A phenylalanine stands out among the leucines and valines of the target, an MbeD/MobD-like protein from Enterobacterales: both helices of an 84-residue minibinder close around its ring. The structures described here are models, and every binding outcome is computed from them rather than measured.

Target sequence: MSDLEVQLRNSLAALDDLKVSFEQQRQVWQQECEGMRMQLAQARQREAALLQQNEQLTRKLVDLGSLPENNSLLRQFKIVGSHIEALARDAAAFNAYLATLQPHDINHP

Starting binder: DDDDDEEVEEILELIYRNLVQQIIIIAILIILAKIRRELLEEEREDEEDEREDRRFGRRYERLERELVELIELLEDLDDRLKRD

That ring is target Phe77. Further along the same helix come Ile84, Leu87 and Phe94, while the target's Arg46, Glu47 and Asn54 form a polar flank. Each candidate is made from, and compared with, the best design so far, called the parent.

## Candidate 1: position 29

If p.Leu29Phe is engineered into this binder, the target is predicted to find it an essentially unchanged partner. The leucine, in helix 1, rests against target Leu40. The ring keeps that contact and reaches Ala43, Arg44 and Ala91 too, but the wider coverage brings no evident benefit, and the parent stays.

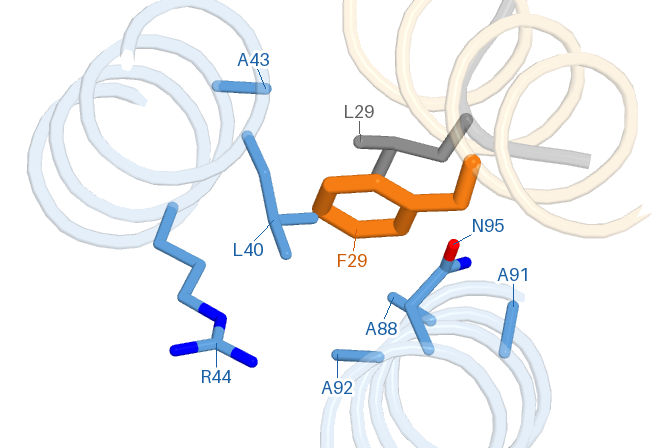
Substitution p.Leu29Phe, with the old side chain in gray, the new one in orange and target residues, including Leu40, Ala43, Arg44 and Ala91, in blue. Only one of the repeated predictions is pictured each time, with dashes for its possible hydrogen bonds; only those that persist from model to model count as bonds in the text.

## Candidate 2: positions 63 and 80

Versus the parent, p.Leu63Tyr/p.Arg80Gln is predicted to be about as good a binder. In helix 2, Tyr63 keeps the leucine's contacts with target Asp90 and Phe94, adds Leu87 and hydrogen-bonds to Asp90. Gln80 preserves a hydrogen bond to target Gln76 but loses those to Ser72. A gain may offset a loss, or both may be minor. Neither substitution is kept.

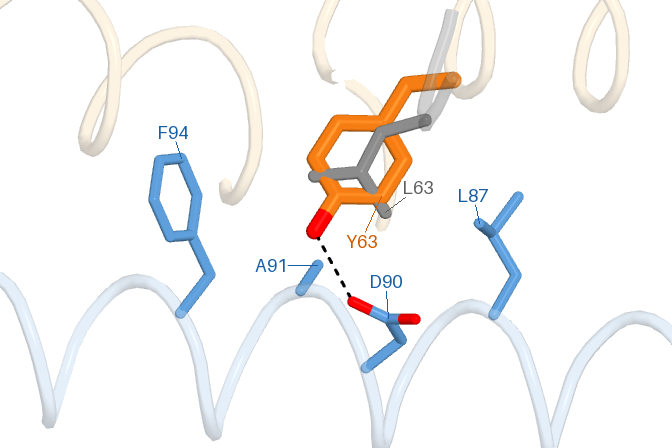
Substitution p.Leu63Tyr beside target Leu87, Asp90, Ala91 and Phe94.

## Candidate 3: positions 40 and 77

Note that p.Leu40Trp/p.Leu77Trp is expected to weaken the complex greatly. In the parent, binder Leu40 meets target Leu101 and Pro103, and binder Leu77 meets target Phe77. The candidate cannot be placed reliably, so its contacts are unknown. An indole may be too bulky at either site, and the pair is discarded.

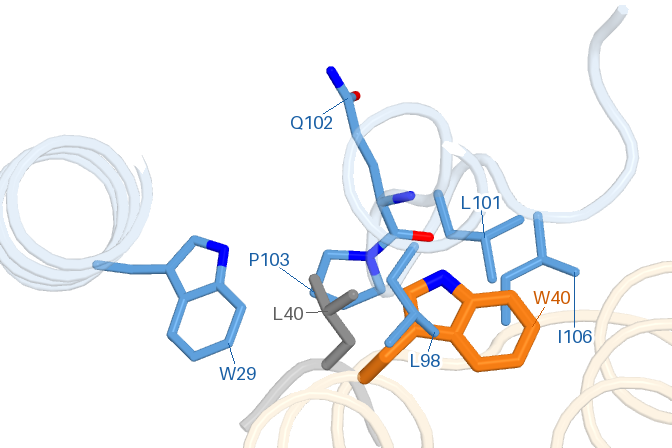
Substitution p.Leu40Trp, laid onto the parent's pose, near target Trp29, Leu101 and Pro103.

## Candidate 4: positions 11 and 59

For p.Ile11Lys/p.Arg59Ala, the computed consequence is that binding worsens sharply. Binder Ile11 sits among target Leu57, Lys60 and Leu61, while binder Arg59 lies against target Phe94. No trustworthy arrangement emerges for the candidate. Lysine would bring charge into a greasy patch beside another lysine, and alanine would cover less of the ring, so either could be responsible. The parent stays.

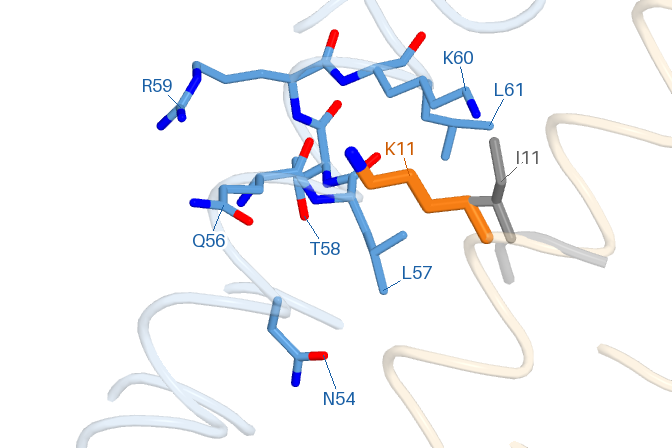
Substitution p.Ile11Lys, laid onto the parent's pose, near target Leu57, Lys60 and Leu61.

## Candidate 5: positions 14 and 77

If p.Leu14Phe/p.Leu77His is made, the binder is predicted to bind far worse. Binder Leu14 only grazes target Asn54 and Leu57, whereas binder Leu77 leans on target Phe77. The new complex is too uncertain to interpret and is set aside. Both candidates that replace Leu77 fare badly, which suggests that leucine suits this site, although neither isolates it.

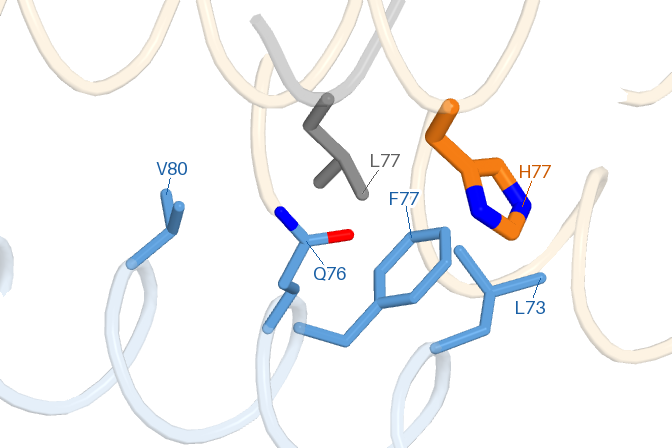
Substitution p.Leu77His, laid onto the parent's pose, near target Leu73, Gln76, Phe77 and Val80.

## Candidate 6: positions 59 and 80

With p.Arg59Tyr/p.Arg80Trp built in, the target is expected to find the binder a looser partner. Tyr59 stays on target Phe94 and adds a hydrogen bond to the Asp90 backbone. Trp80 touches only target Leu73, giving up the arginine's hydrogen bonds to Ser72 and Gln76. That polar loss is a plausible cause, and the pair is dropped.

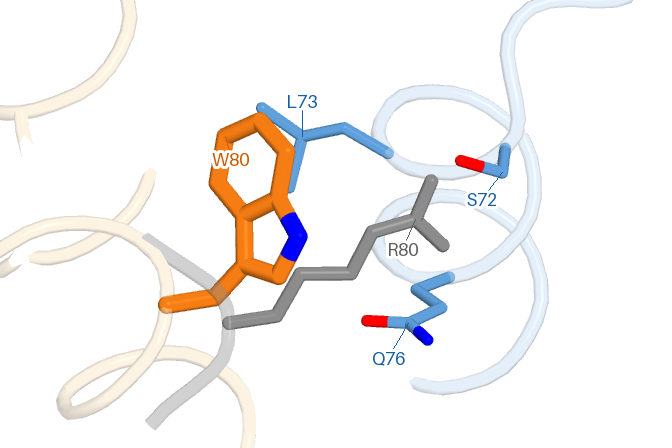
Substitution p.Arg80Trp beside target Ser72, Leu73 and Gln76.

## Candidate 7: position 2

Against the parent, p.Asp2Arg is modelled as an equally good binder, or nearly so. Neither side chain, at the start of helix 1, makes lasting contact with the target, which probably explains why reversing the charge matters so little. Asp2 stays.

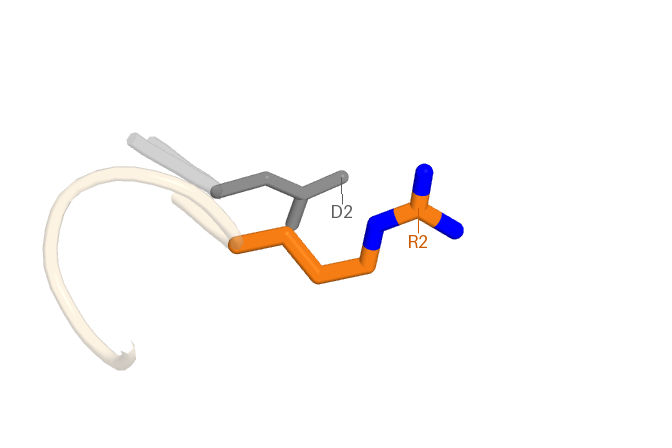
Substitution p.Asp2Arg, with no target residue close enough to draw.

## Candidate 8: positions 8 and 42

The pair p.Val8Asn/p.Glu42Ile is expected to weaken the complex. Binder Val8 nestles against target Leu61 and Leu67; asparagine keeps Leu61 but trades Leu67 for a hydrogen bond to Ser66. Position 42 has no steady partner in either form. The likelier cause is therefore position 8, where an amide may be poor compensation for nonpolar packing. The parent is retained.

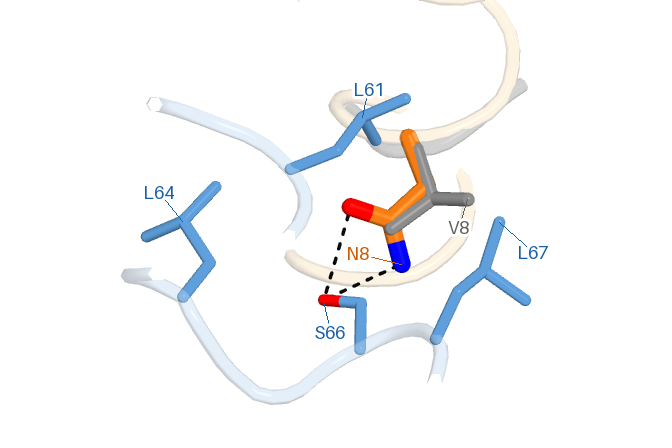
Substitution p.Val8Asn among target Leu61, Leu64, Ser66 and Leu67.

## Candidate 9: positions 16 and 36

For p.Tyr16Leu/p.Arg36Tyr, the prediction is that binding holds. Leu16 settles against target Phe77, which the tyrosine only brushes. Tyr36 turns a like-charge approach to target Arg37 into a hydrogen bond and adds Cys33 and Leu98. Elsewhere, binder Ile15 loses target Asn54 and binder Leu81 loses target Phe77, perhaps cancelling these gains. Neither substitution is carried forward.

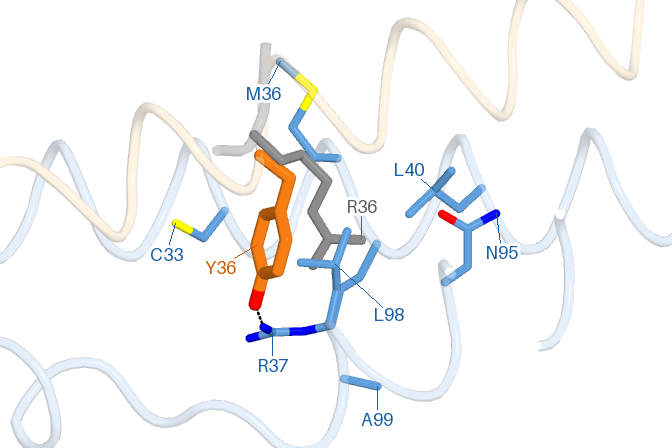
Substitution p.Arg36Tyr near target Cys33, Met36, Arg37 and Leu98.

## Candidate 10: position 48

If p.Glu48Val is made, the binder is predicted to bind better. Position 48 lies in the loop between the binder's helices, and neither residue engages the target steadily. Binder Leu32 gains contact with target Met36, but the contacts do not really explain the result; an indirect effect of loop shape or charge is possible. This candidate becomes the parent.

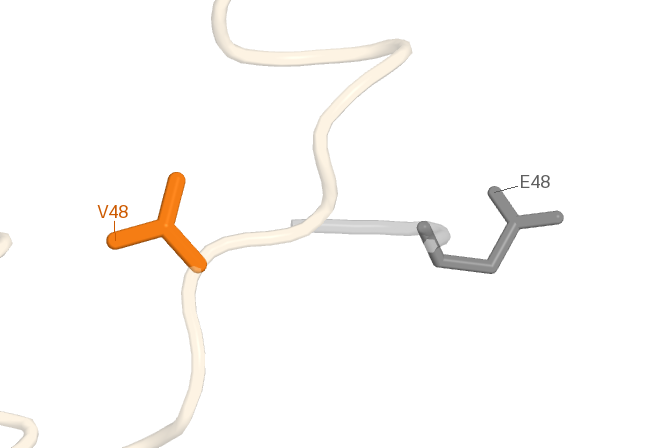
Substitution p.Glu48Val, with the old binder laid onto the new pose and no target residue close enough to draw.

## Candidate 11: positions 44 and 63

If p.Arg44Ala/p.Leu63Asp is introduced, the target is predicted to find the binder a tighter partner. Loop residue 44 merely skims the target, at His104 before and Leu101 after. Asp63 gives up the leucine's contacts with target Ala91 and Phe94, picks up Leu87 and sits close to the like charge of Asp90.

That local chemistry offers no clear explanation. New hydrogen bonds elsewhere, from binder Gln22 to target Asn54 and binder Arg36 to target Asn95, may contribute. Both substitutions pass into the new parent.

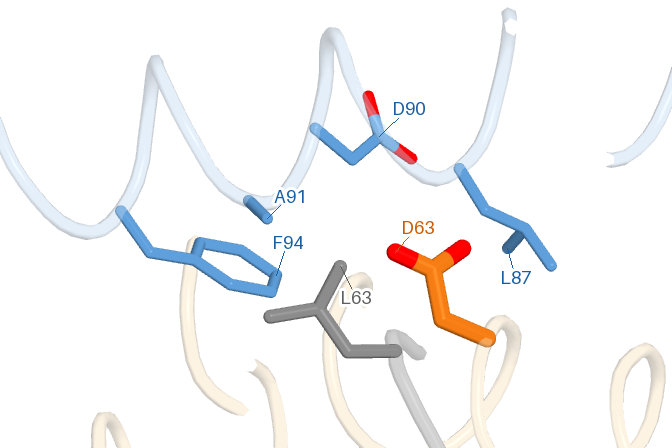
Substitution p.Leu63Asp beside target Leu87, Asp90, Ala91 and Phe94.

## Candidate 12: positions 32 and 43

Versus the parent, p.Leu32Arg/p.Glu43Arg is computed to be the stronger binder. In helix 1, position 32 exchanges packing against target Leu40 for a hydrogen bond to Gln39, a natural role for a long polar side chain. Position 43 leaves target Pro103 and lightly brushes Trp29 and Ile106. Binder Gln22 also gains a hydrogen bond to target Glu85, and binder Ile30 meets target Leu87 and Ala91. The credit cannot be divided, and both arginines join the parent.

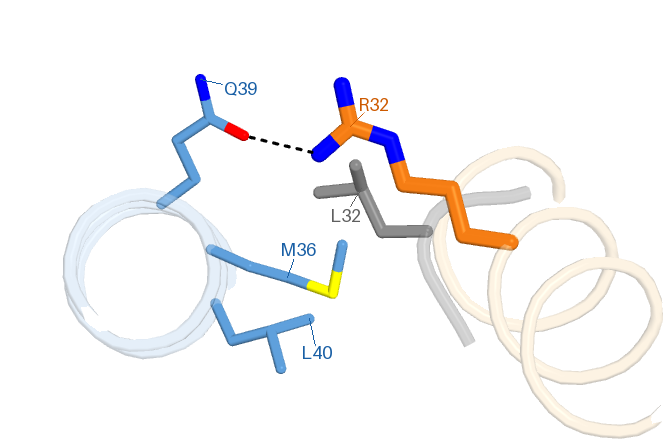
Substitution p.Leu32Arg near target Met36, Gln39 and Leu40.

## Candidate 13: positions 25 and 26

Note that p.Ile25Asp/p.Ile26Val is expected to weaken the complex severely. Binder Ile25 spans target Ala43, Arg46 and Glu47, whereas aspartate offers only a salt bridge to Arg46. Val26 retains target Leu87 and Ala88 but loses Glu47. Nearby, binder Gln21 and Gln22 shed hydrogen bonds. The ion pair apparently cannot repay these combined losses, and the parent stays.

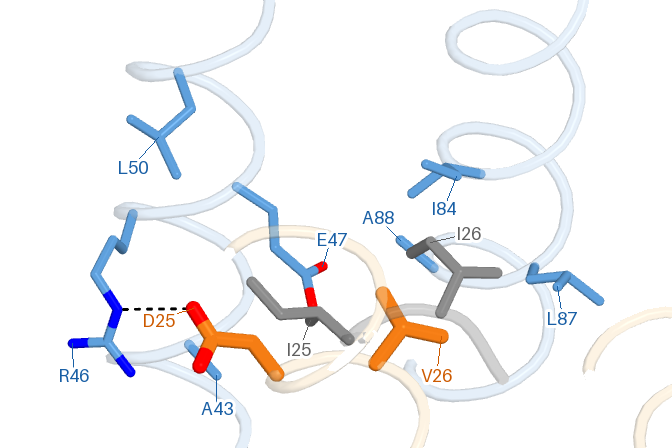
Substitutions p.Ile25Asp/p.Ile26Val near target Ala43, Arg46, Glu47, Leu87 and Ala88.

## Candidate 14: positions 19 and 80

With p.Leu19Ser/p.Arg80Leu, modelled binding worsens greatly. Binder Leu19 fits among target Phe77, Val80 and Ile84; the small serine keeps only Phe77 of these and hydrogen-bonds to Asn54. Leu80 loses the arginine's hold on target Ser72 and Leu73. Both the vacated hydrophobic patch and the released helix end could matter. The pair is discarded.

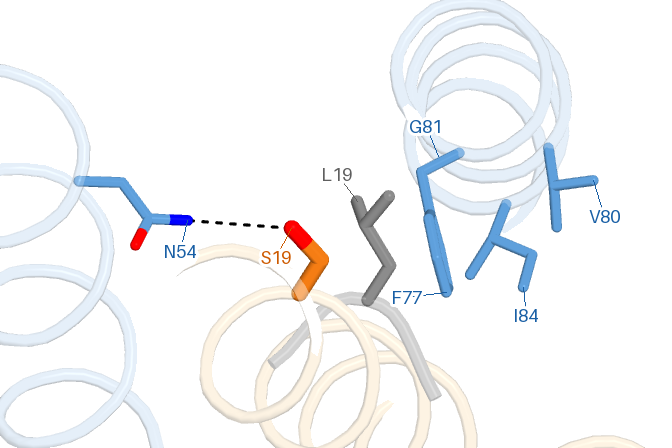
Substitution p.Leu19Ser among target Asn54, Phe77, Val80 and Ile84.

## Candidate 15: position 63

If p.Asp63Phe is made, the binder is expected to bind worse. The ring removes the like-charge pairing with target Asp90 and adds contacts with Ala91 and Phe94. Yet in helix 1, binder Val8, Leu12 and Gln22 lose their links to target Leu64, Leu74 and Asn54, respectively. Extra bulk here may shift how the whole binder sits, so a locally attractive fit can mislead. Asp63 stays.

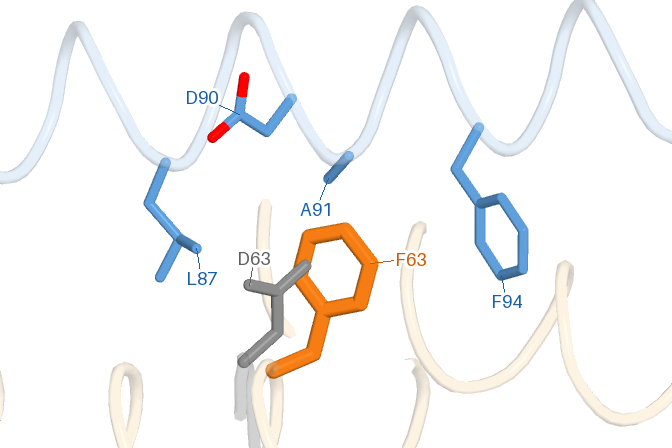
Substitution p.Asp63Phe, with the old binder laid onto the new pose, beside target Leu87, Asp90, Ala91 and Phe94.

## Candidate 16: positions 52 and 70

Given p.Glu52Leu/p.Leu70Ile, the target is predicted to find the binder a much looser partner. Position 52 touches target Tyr97 either way. Ile70 keeps target His83 but moves from Val80 to Ile84 and Leu87, and binder Val8, Leu12 and Leu19 also lose contacts. The β-branched isoleucine may disturb how the helices pack, though its effect is not isolated. The parent is retained.

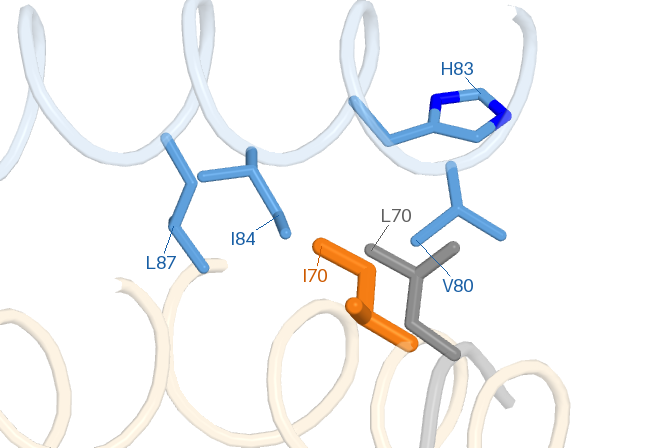
Substitution p.Leu70Ile near target Val80, His83, Ile84 and Leu87.

## Candidate 17: position 22

Compared with the parent, p.Gln22Arg is predicted to be about as good a binder. Glutamine hydrogen-bonds to target Glu47, Asn54 and Glu85. Arginine replaces that network with a salt bridge to Glu47, keeps the packing against Leu50 and Ile84, and adds Leu51. The exchange appears even, and Gln22 stays.

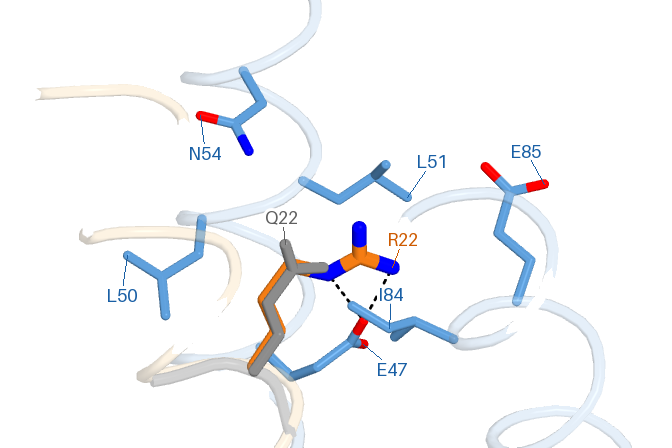
Substitution p.Gln22Arg among target Glu47, Leu50, Leu51, Asn54, Ile84 and Glu85.

## What the target wants

The best design is candidate 12, which carries p.Leu32Arg/p.Glu43Arg/p.Arg44Ala/p.Glu48Val/p.Leu63Asp. It is predicted to bind far better than the starting binder, and its interface is modelled with confidence.

Final binder: DDDDDEEVEEILELIYRNLVQQIIIIAILIIRAKIRRELLEERAEDEVDEREDRRFGRRYERDERELVELIELLEDLDDRLKRD

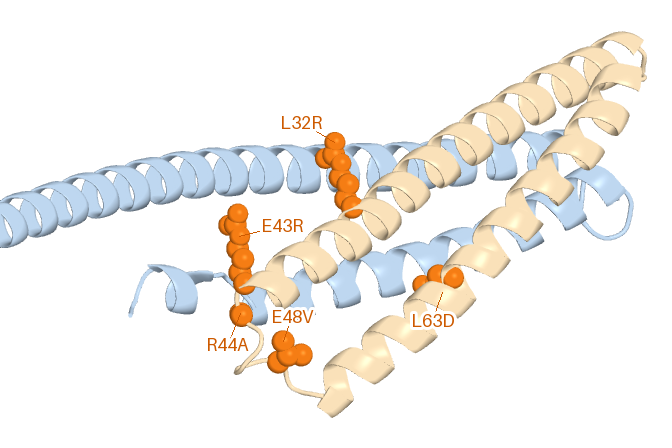
The whole final complex, with the target in pale blue, the binder in pale orange and the side chains that differ from the start as orange spheres.

The predictions favor a long aliphatic face. Binder Val8, Ile11, Leu12 and Ile15 cover the target's Leu57 and Leu61 region, and binder Leu19, Leu70 and Leu77 surround target Phe77 and Val80. Binder Ile25 and Ile26 extend this face toward target Ala43 and Leu87, with binder Phe56 and Arg59 covering target Phe94 beyond. Support for these positions comes from contacts and paired substitutions, so their individual weights are uncertain.

Polar side chains are favored alongside that face: glutamine or arginine at binder position 22 facing target Glu47, and probably a hydrogen-bonding arginine or glutamine at 80. Aspartate is preferred to phenylalanine at 63, and valine to glutamate at loop position 48. Binder Arg32, Arg43 and Ala44 are supported only in combination.

The predictions argue against trading hydrophobic packing for a lone hydrogen bond or salt bridge, putting charge at binder positions 11 or 25, and replacing binder Leu77 with a ring. Nor do they reward bulk for its own sake: no candidate that introduces an aromatic side chain is predicted to bind better than its parent.